Client: The target is the DUF6933 domain-containing protein from Lactobacillales, or possibly one domain of it.

Target sequence: MNLIPTKKALPLFSAIPKSQKESPNLERSFYSWHANYFTFNRKKILVLVNDKSFSPIVLADINAKNKKDLNHMIKAGIEEVFSYSNMPPVQIKKYFLKAGRLEISSNYNRSIISINNSMIQHCQFFTEEIDFQTNLQPTIMKFLANTPYRSQTPEYFISTEIVAIELKKLI

Starting minibinder: MKLKVTYEINGETQEQTIEVPDDAKNIKAKTPKGEAEITEPVKFTGKDGDAADPIMIDIDGKKIFIAAFNAIIELL

Predicted starting complex, target first:
């Protein structure tokens, strides 16, 4: 599974190994996530976006002390956001088996970066809904997961529908 | 009571219903562009972009989040 943090977000990912492979091929977009953060109340809120489905993960208060646990937090975020597709939980397990371990990549995609920035703007509108008692933010994630987005085509998608299609493909 | 949210995605009309307590006193809609009380049908006009506009509906402090283009919100 490829994690593609911005240059500014990269220090938060220090506990995750760098990929030894160059770019994943065209079939790996569902196993790739772009990441950026914004700051609110002196705390970093990390936002990850799936390159295929636009599925959001929102993690509040990522810092030097808890970034060692980021691998676990991201996996919990994937379980949460993919659950919104209403697919059987076994399909999420199959996703993790095919995704493999989390690795840092530099395979930037400008369309996904633009969507990640839009999601950050939406999070900044709803900062009162951030629960700083936990890292994972299901309330904001549910909103973002049900927001219509578009990327390279004129059609708008809802990420939960794309996740259902992609998870259904897994044997 | 119910709120009906009507909007378009890809040329198709979308509709969402939100339950409202019959004793609700304050029903507001907020966007980045402004807010309005929902005493009459409220229309939010947005440009097509990479994402629908965020709408927060506040019912006596209870917050419900939706995203829509050119939404019409009305109390049924």
């Amino acid at each position: 599974m490829n994690l593609i943090p911005t240059k500014k977000a990269l220090p938060l990912f220090s506990a995750i190994p760098k990929s030894q492979k160059e770019s994943p091929n065209l079939e790996r977009s569902f196993y790739s996530w772009h990441a950026n953060y914004f700051t609110f109340n002196r705390k970093k809120i990390l936002v990850l976006v799936n390159d295929k489905s636009f599925s959001p993960i929102v993690l509040a208060d990522i810092n030097a002390k808890n970034k060692k646990d980021l691998n676990h937090m991201i996996k919990a975020g994937i379980e949460e956001v993919f659950s919104y597709s209403n697919m059987p939980p076994v399909q999420i397990k199959k996703y993790f088996l095919k995704a493999g371990r989390l690795e840092i990549s530099s395979n930037y995609n400008r369309s996904i970066i633009s969507i990640n920035n839009s999601m950050i703007q939406h999070c900044q509108f709803f900062t009162e809904e951030i629960d700083f008692q936990t890292n994972l933010q299901p309330t904001i994630m549910k909103f973002l997961a049900n927001t219509p987005y578009r990327s390279q085509t004129p059609e708008y998608f809802i990420s939960t529908e794309i996740v259902a299609i992609e998870l259904k493909k897994l044997i | 009571m119910k709120l009906k949210v009507t909007y378009e995605i890809n040329g198709e009309t979308q509709e969402q219903t939100i339950e409202v307590p019959d004793d609700a006193k304050n029903i507001k809609a907020k966007t980045p562009k402004g807010e309005a009380e929902i005493t009459e049908p409220v229309k939010f006009t947005g440009k097509d972009g990479d994402a629908a506009d965020p709408i927060m509906i506040d019912i006596d402090g209870k917050k419900i989040f939706i995203a829509a283009f050119n939404a019409i919100i009305e109390l049924l």

Consultant: Every structure and binding outcome here comes from computation rather than measurement.

Client: The binder's K63, on a strand, forms salt bridges with the target's E128 and E129. What does K to N at position 63 do?

Consultant: Predicted binding is far weaker, and the variant cannot be placed reliably on the target. Asparagine is short and neutral, so it probably cannot replace lysine's pairing with those glutamates.

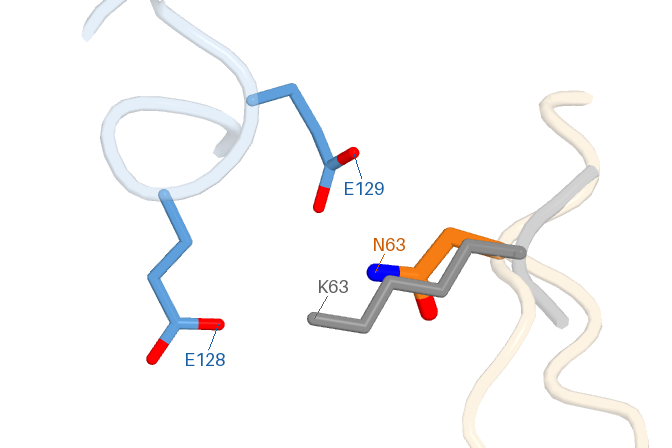
K to N at position 63, laid onto the earlier design's pose, with the old side chain gray, the new one orange and target residues E128 and E129 blue. The close-ups each come from a single predicted structure, whose polar contacts are dashed; the text counts only contacts that most of the models share.

Client: What about K to Y at position 63, with T to N at position 31? T31 only grazes the target's F125.

Consultant: Again predicted binding is much weaker, with no trustworthy pose. Losing the positive charge is a plausible cause, though the replacement at 31 may contribute.

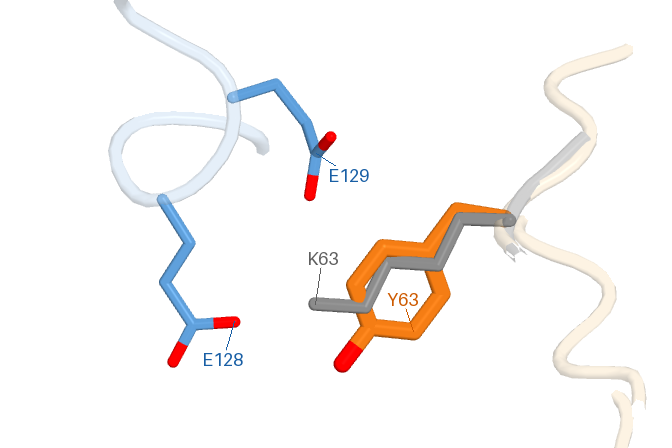
K to Y at position 63, laid onto the earlier design's pose near target E128 and E129.

Client: The binder's loop residue N10 rests against target E155 and Y156 and hydrogen bonds to the Y156 backbone. How does N to S at position 10 fare?

Consultant: It gives weaker predicted binding and an uncertain placement. Serine can also hydrogen bond, but may be too short to reach that backbone.

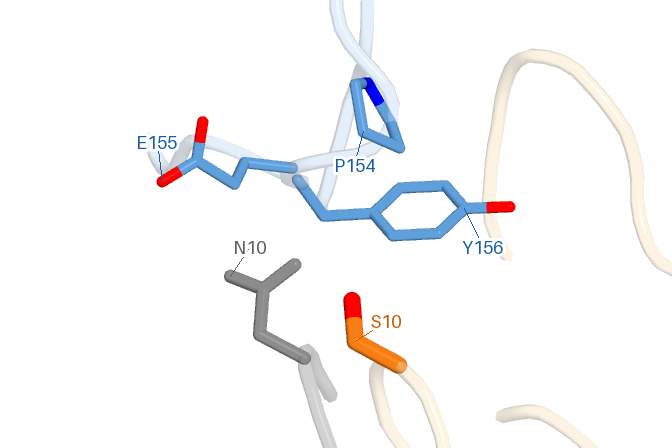
N to S at position 10, with target P154, E155 and Y156.

Client: Take A to Q at position 51, where the loop alanine touches target Y149, plus K to E at position 63, the salt-bridging lysine.

Consultant: Predicted binding is weaker. Q51 meets the target's S118, Y149 and R150 and bonds to the R150 backbone, but the binder's D50 loses its hydrogen bonds to S114 and R150. E63 puts negative charge beside the target's glutamates. Repulsion and a disturbed loop could both matter, though neither explains why the drop is milder than with neutral N63.

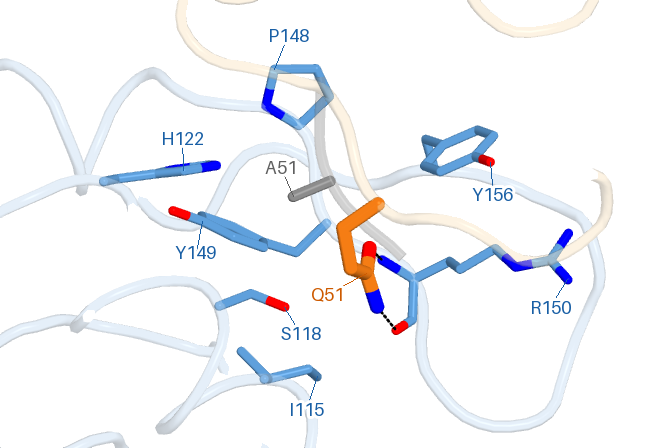
A to Q at position 51, with target residues including S118, Y149 and R150.

Client: Next are D to I at position 50 and F to L at position 65. D50 hydrogen bonds to target S114 and, backbone to backbone, to R150. F65, on a strand, contacts target F126, E129 and F143.

Consultant: Predicted binding is stronger, and this becomes the current lead. I50 keeps the backbone bond and lies against the target's S114, I115 and Y149, while L65 retains the phenylalanine's partners. A nonpolar side chain may suit the surface by I115 better than a charge, but the two replacements cannot be credited separately.

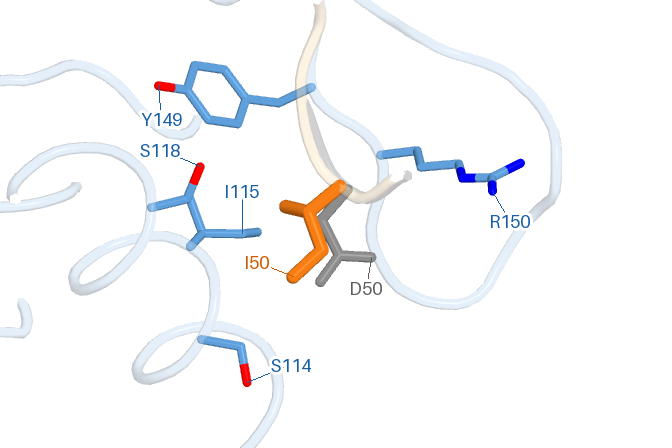
D to I at position 50, with target S114, I115, S118, Y149 and R150.

Client: And P to I at position 54 with F to D at position 69? Both are in loops, with P54 against target H122, F125, F126 and F143, and F69 against Y156.

Consultant: The pair makes predicted binding far weaker, leaving no dependable pose. Isoleucine lacks proline's backbone constraint, and aspartate is a poor partner for an aromatic face. Either could be responsible.

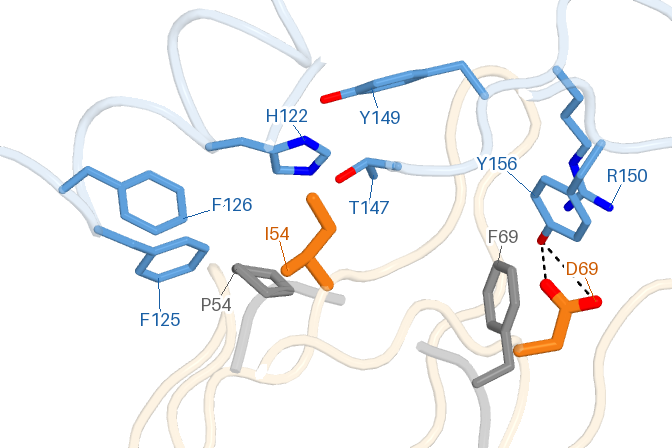
P to I at position 54 and F to D at position 69, with target residues including H122, F125, F126 and Y156.

Client: The binder's A67 sits in a loop by target F143 and T147. What happens with A to E at position 67?

Consultant: Predicted binding becomes much weaker, and the binder's position is unresolved. A larger, charged side chain probably fits badly against F143.

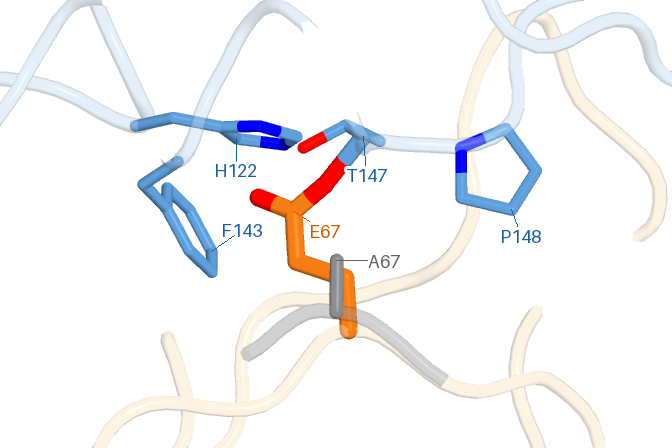
A to E at position 67, with target H122, F143, T147 and P148.

Client: How about F to P at position 69 alone, at the contact with target Y156?

Consultant: That variant has weaker predicted binding. P69 still touches Y156, and the binder's D48 gains a salt bridge to target R150. However, the binder loses G49's hydrogen bond to Y156 and K63's bridge to E129. The broader phenylalanine ring may seat the interface better.

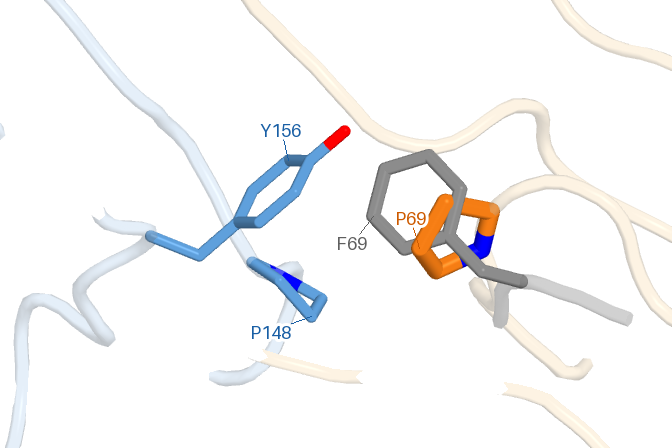
F to P at position 69, with target P148 and Y156.

Client: Suppose the alanine against target Y149 changes by itself, A to V at position 51.

Consultant: Predicted binding comes out weaker, even though V51 adds contact with target H122 and the binder's A52 backbone gains a hydrogen bond to it. The contacts don't explain this, but the loop may prefer a small residue here.

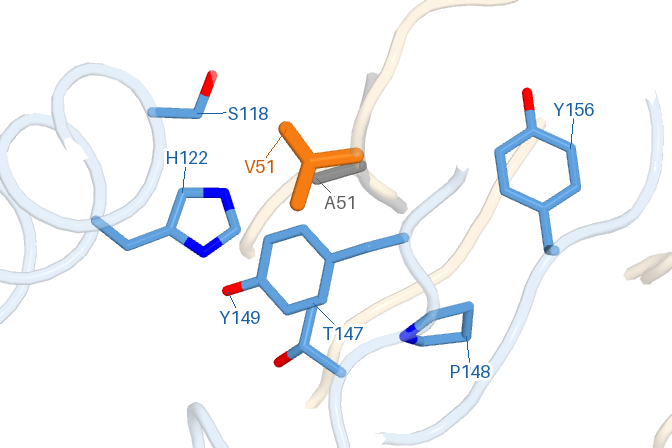
A to V at position 51, with target residues including H122 and Y149.

Client: Now A to G at position 52 with P to N at position 54. A52 touches target P148 and shares a backbone hydrogen bond with it, while P54 lies among the target's aromatic rings.

Consultant: Far weaker binding is predicted, without a credible pose. Both replacements remove nonpolar surface and probably loosen the loop, so their effects cannot be separated.

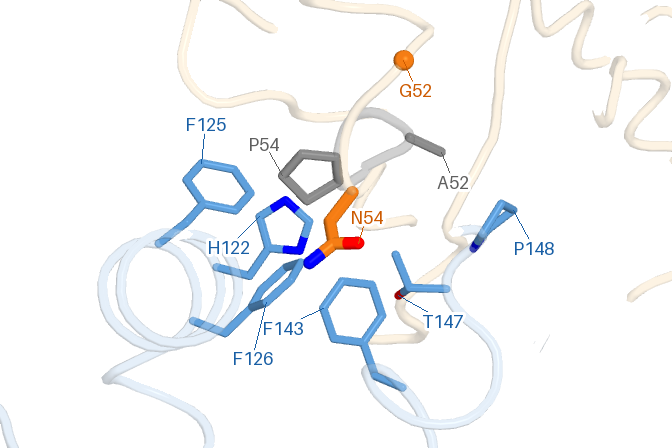
A to G at position 52 and P to N at position 54, laid onto the earlier design's pose near target H122, F125, F126 and P148.

Client: What of K to E at position 30 with K to E at position 63? K30, on a strand, skims target F125, and K63 pairs with E128 and E129.

Consultant: Predicted binding is weaker. E30 and the binder's M56 now settle against F125, but E63 again faces like charges. That fits a preference for lysine at 63, although E30's share is unknown.

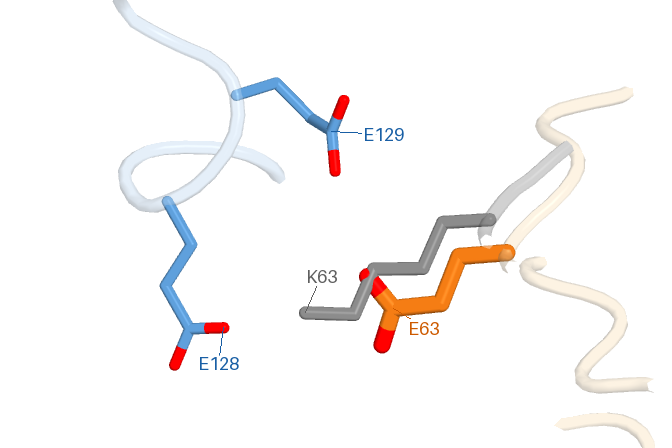
K to E at position 63, with target E128 and E129.

Client: Consider A to P at position 52, the residue that touches and hydrogen bonds to target P148.

Consultant: This gives stronger predicted binding and becomes the current lead. Proline has no backbone NH, and the bond to P148 disappears. Instead, P52 nestles against the target's T147 and P148, and its backbone bonds to H122. That bond also appeared in variants with weaker predicted binding, so the ring's fit or a stiffer loop is the likelier reason.

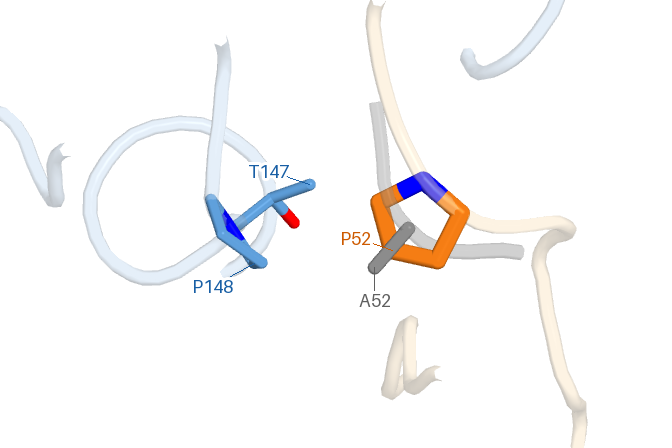
A to P at position 52, with target T147 and P148.

Client: With that proline in place, what about A to L at position 51, against target Y149?

Consultant: The result is weaker predicted binding. L51 reaches the target's S118, H122, T147 and Y149, yet as with valine, more contact does not help. Extra bulk may strain the loop's fit.

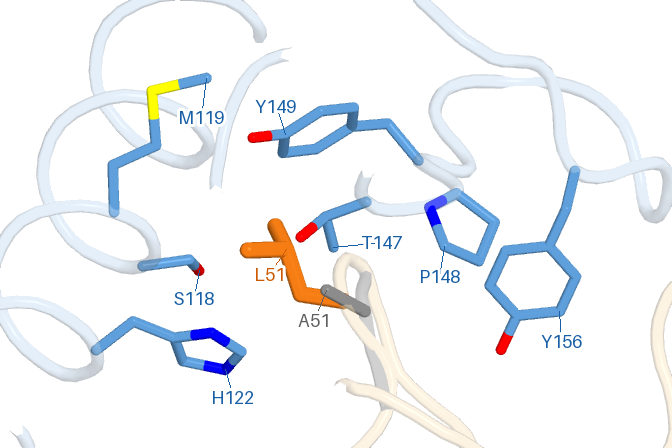
A to L at position 51, with target residues including S118, H122, T147 and Y149.

Client: The binder's loop residue D48 only brushes target R150 and Y156. Does D to E at position 48 matter?

Consultant: Predicted binding is essentially unchanged, so the current lead stays. E48 keeps the same charge and the same slight contact, which probably explains it.

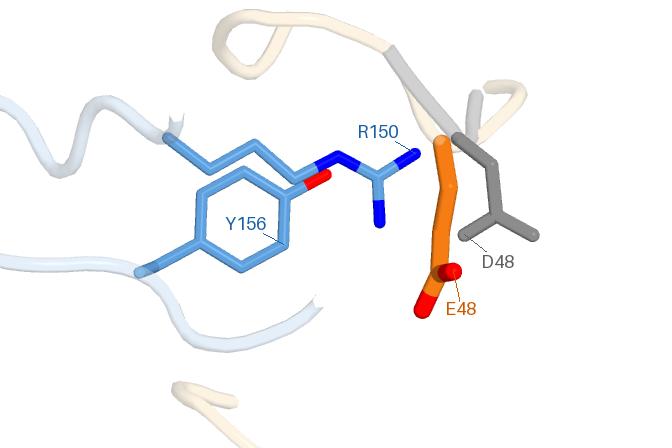
D to E at position 48, with target R150 and Y156.

Client: And T to S at position 31 with I to W at position 66? Both are on strands, with T31 at the fringe of target F125, and I66 at the fringe of F126 and F143.

Consultant: Predicted binding is stronger, making this the current lead. S31 and W66 remain just as peripheral, so the contacts offer no explanation. An effect on the binder's own fold is possible, from either replacement.

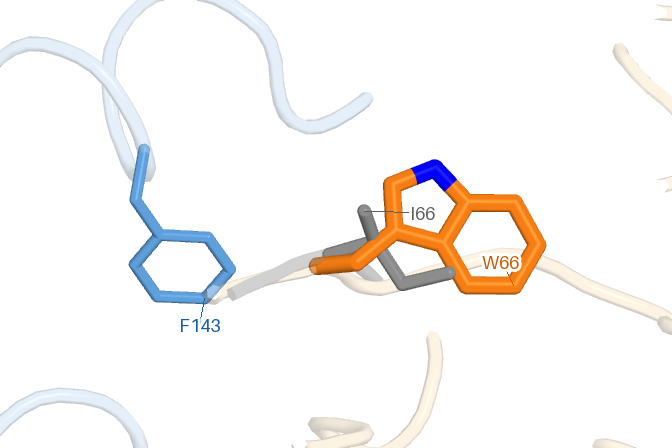
I to W at position 66, with target F143.

Client: What follows from P to M at position 52 and A to R at position 67? P52 meets target H122, T147 and P148, and A67 touches F143.

Consultant: Predicted binding is far weaker. M52 restores the backbone bond to P148 but loses the one to H122, and R67 hydrogen bonds to T147 and the F143 backbone. The binder's K63 also loses its bridge to target E129. Bulk at 67 may displace the binder, or the loop may miss its proline.

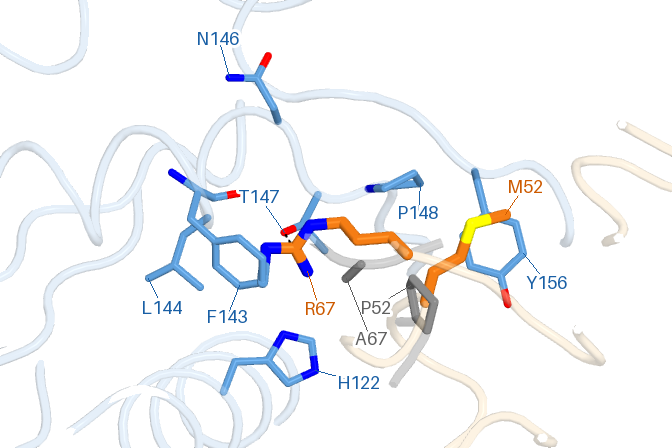
P to M at position 52 and A to R at position 67, with target residues including H122, F143, T147 and P148.

Client: How about L to R at position 65 with A to V at position 67? L65 contacts target F126, E129 and F143, the last shared with A67.

Consultant: Here predicted binding is much weaker. R65 keeps those neighbors and forms a salt bridge with E129, while the binder's K63 loses its own to that residue. V67 touches F143 and T147. Charge between aromatic rings could be costly, as could crowding at 67.

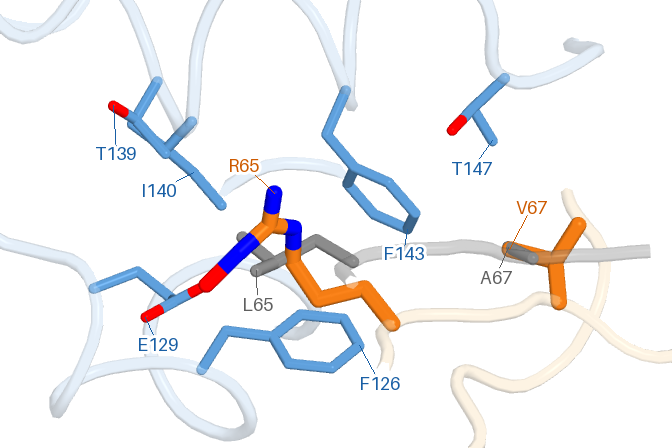
L to R at position 65 and A to V at position 67, with target residues including F126, E129, F143 and T147.

Client: Which design is best overall?

Consultant: The one carrying S31, I50, P52, L65 and W66. Its predicted binding is far stronger than the starting design's, and its interface is modelled with confidence.

Final sequence: MKLKVTYEINGETQEQTIEVPDDAKNIKAKSPKGEAEITEPVKFTGKDGIAPDPIMIDIDGKKILWAAFNAIIELL

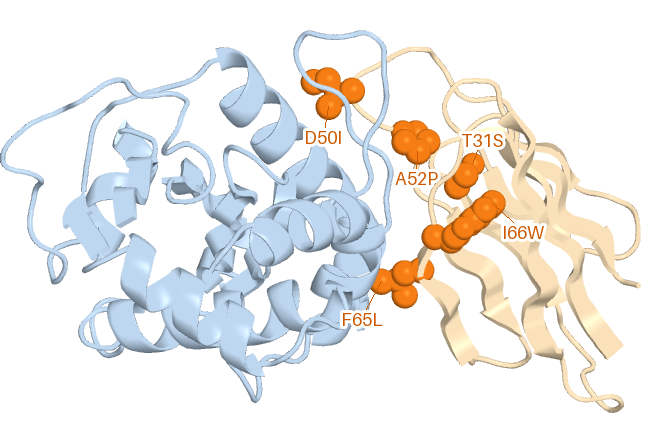
The final complex, with the target pale blue, the binder pale orange and side chains that differ from the start as orange spheres.

Client: So what does this target want from a binder?

Consultant: The predictions favor nonpolar side chains, such as the binder's P54, M56 and L65, over the target's aromatic patch of F125, F126 and F143, with lysine at 63 facing E128 and E129. In the binder's loop, they favor proline at 52 against target T147 and P148, and backbone hydrogen bonds from positions 49 and 50 to R150. Around target Y156, they favor asparagine at 10 and phenylalanine at 69. Support for I50, L65 and P54 comes only from paired replacements, as does that for the peripheral S31 and W66.

They disfavor enlarging the binder's alanines at 51 and 67, even when that adds contacts. They also argue against giving up the positive charge at 63 and, less certainly, against placing charged or polar side chains on the target's aromatic rings.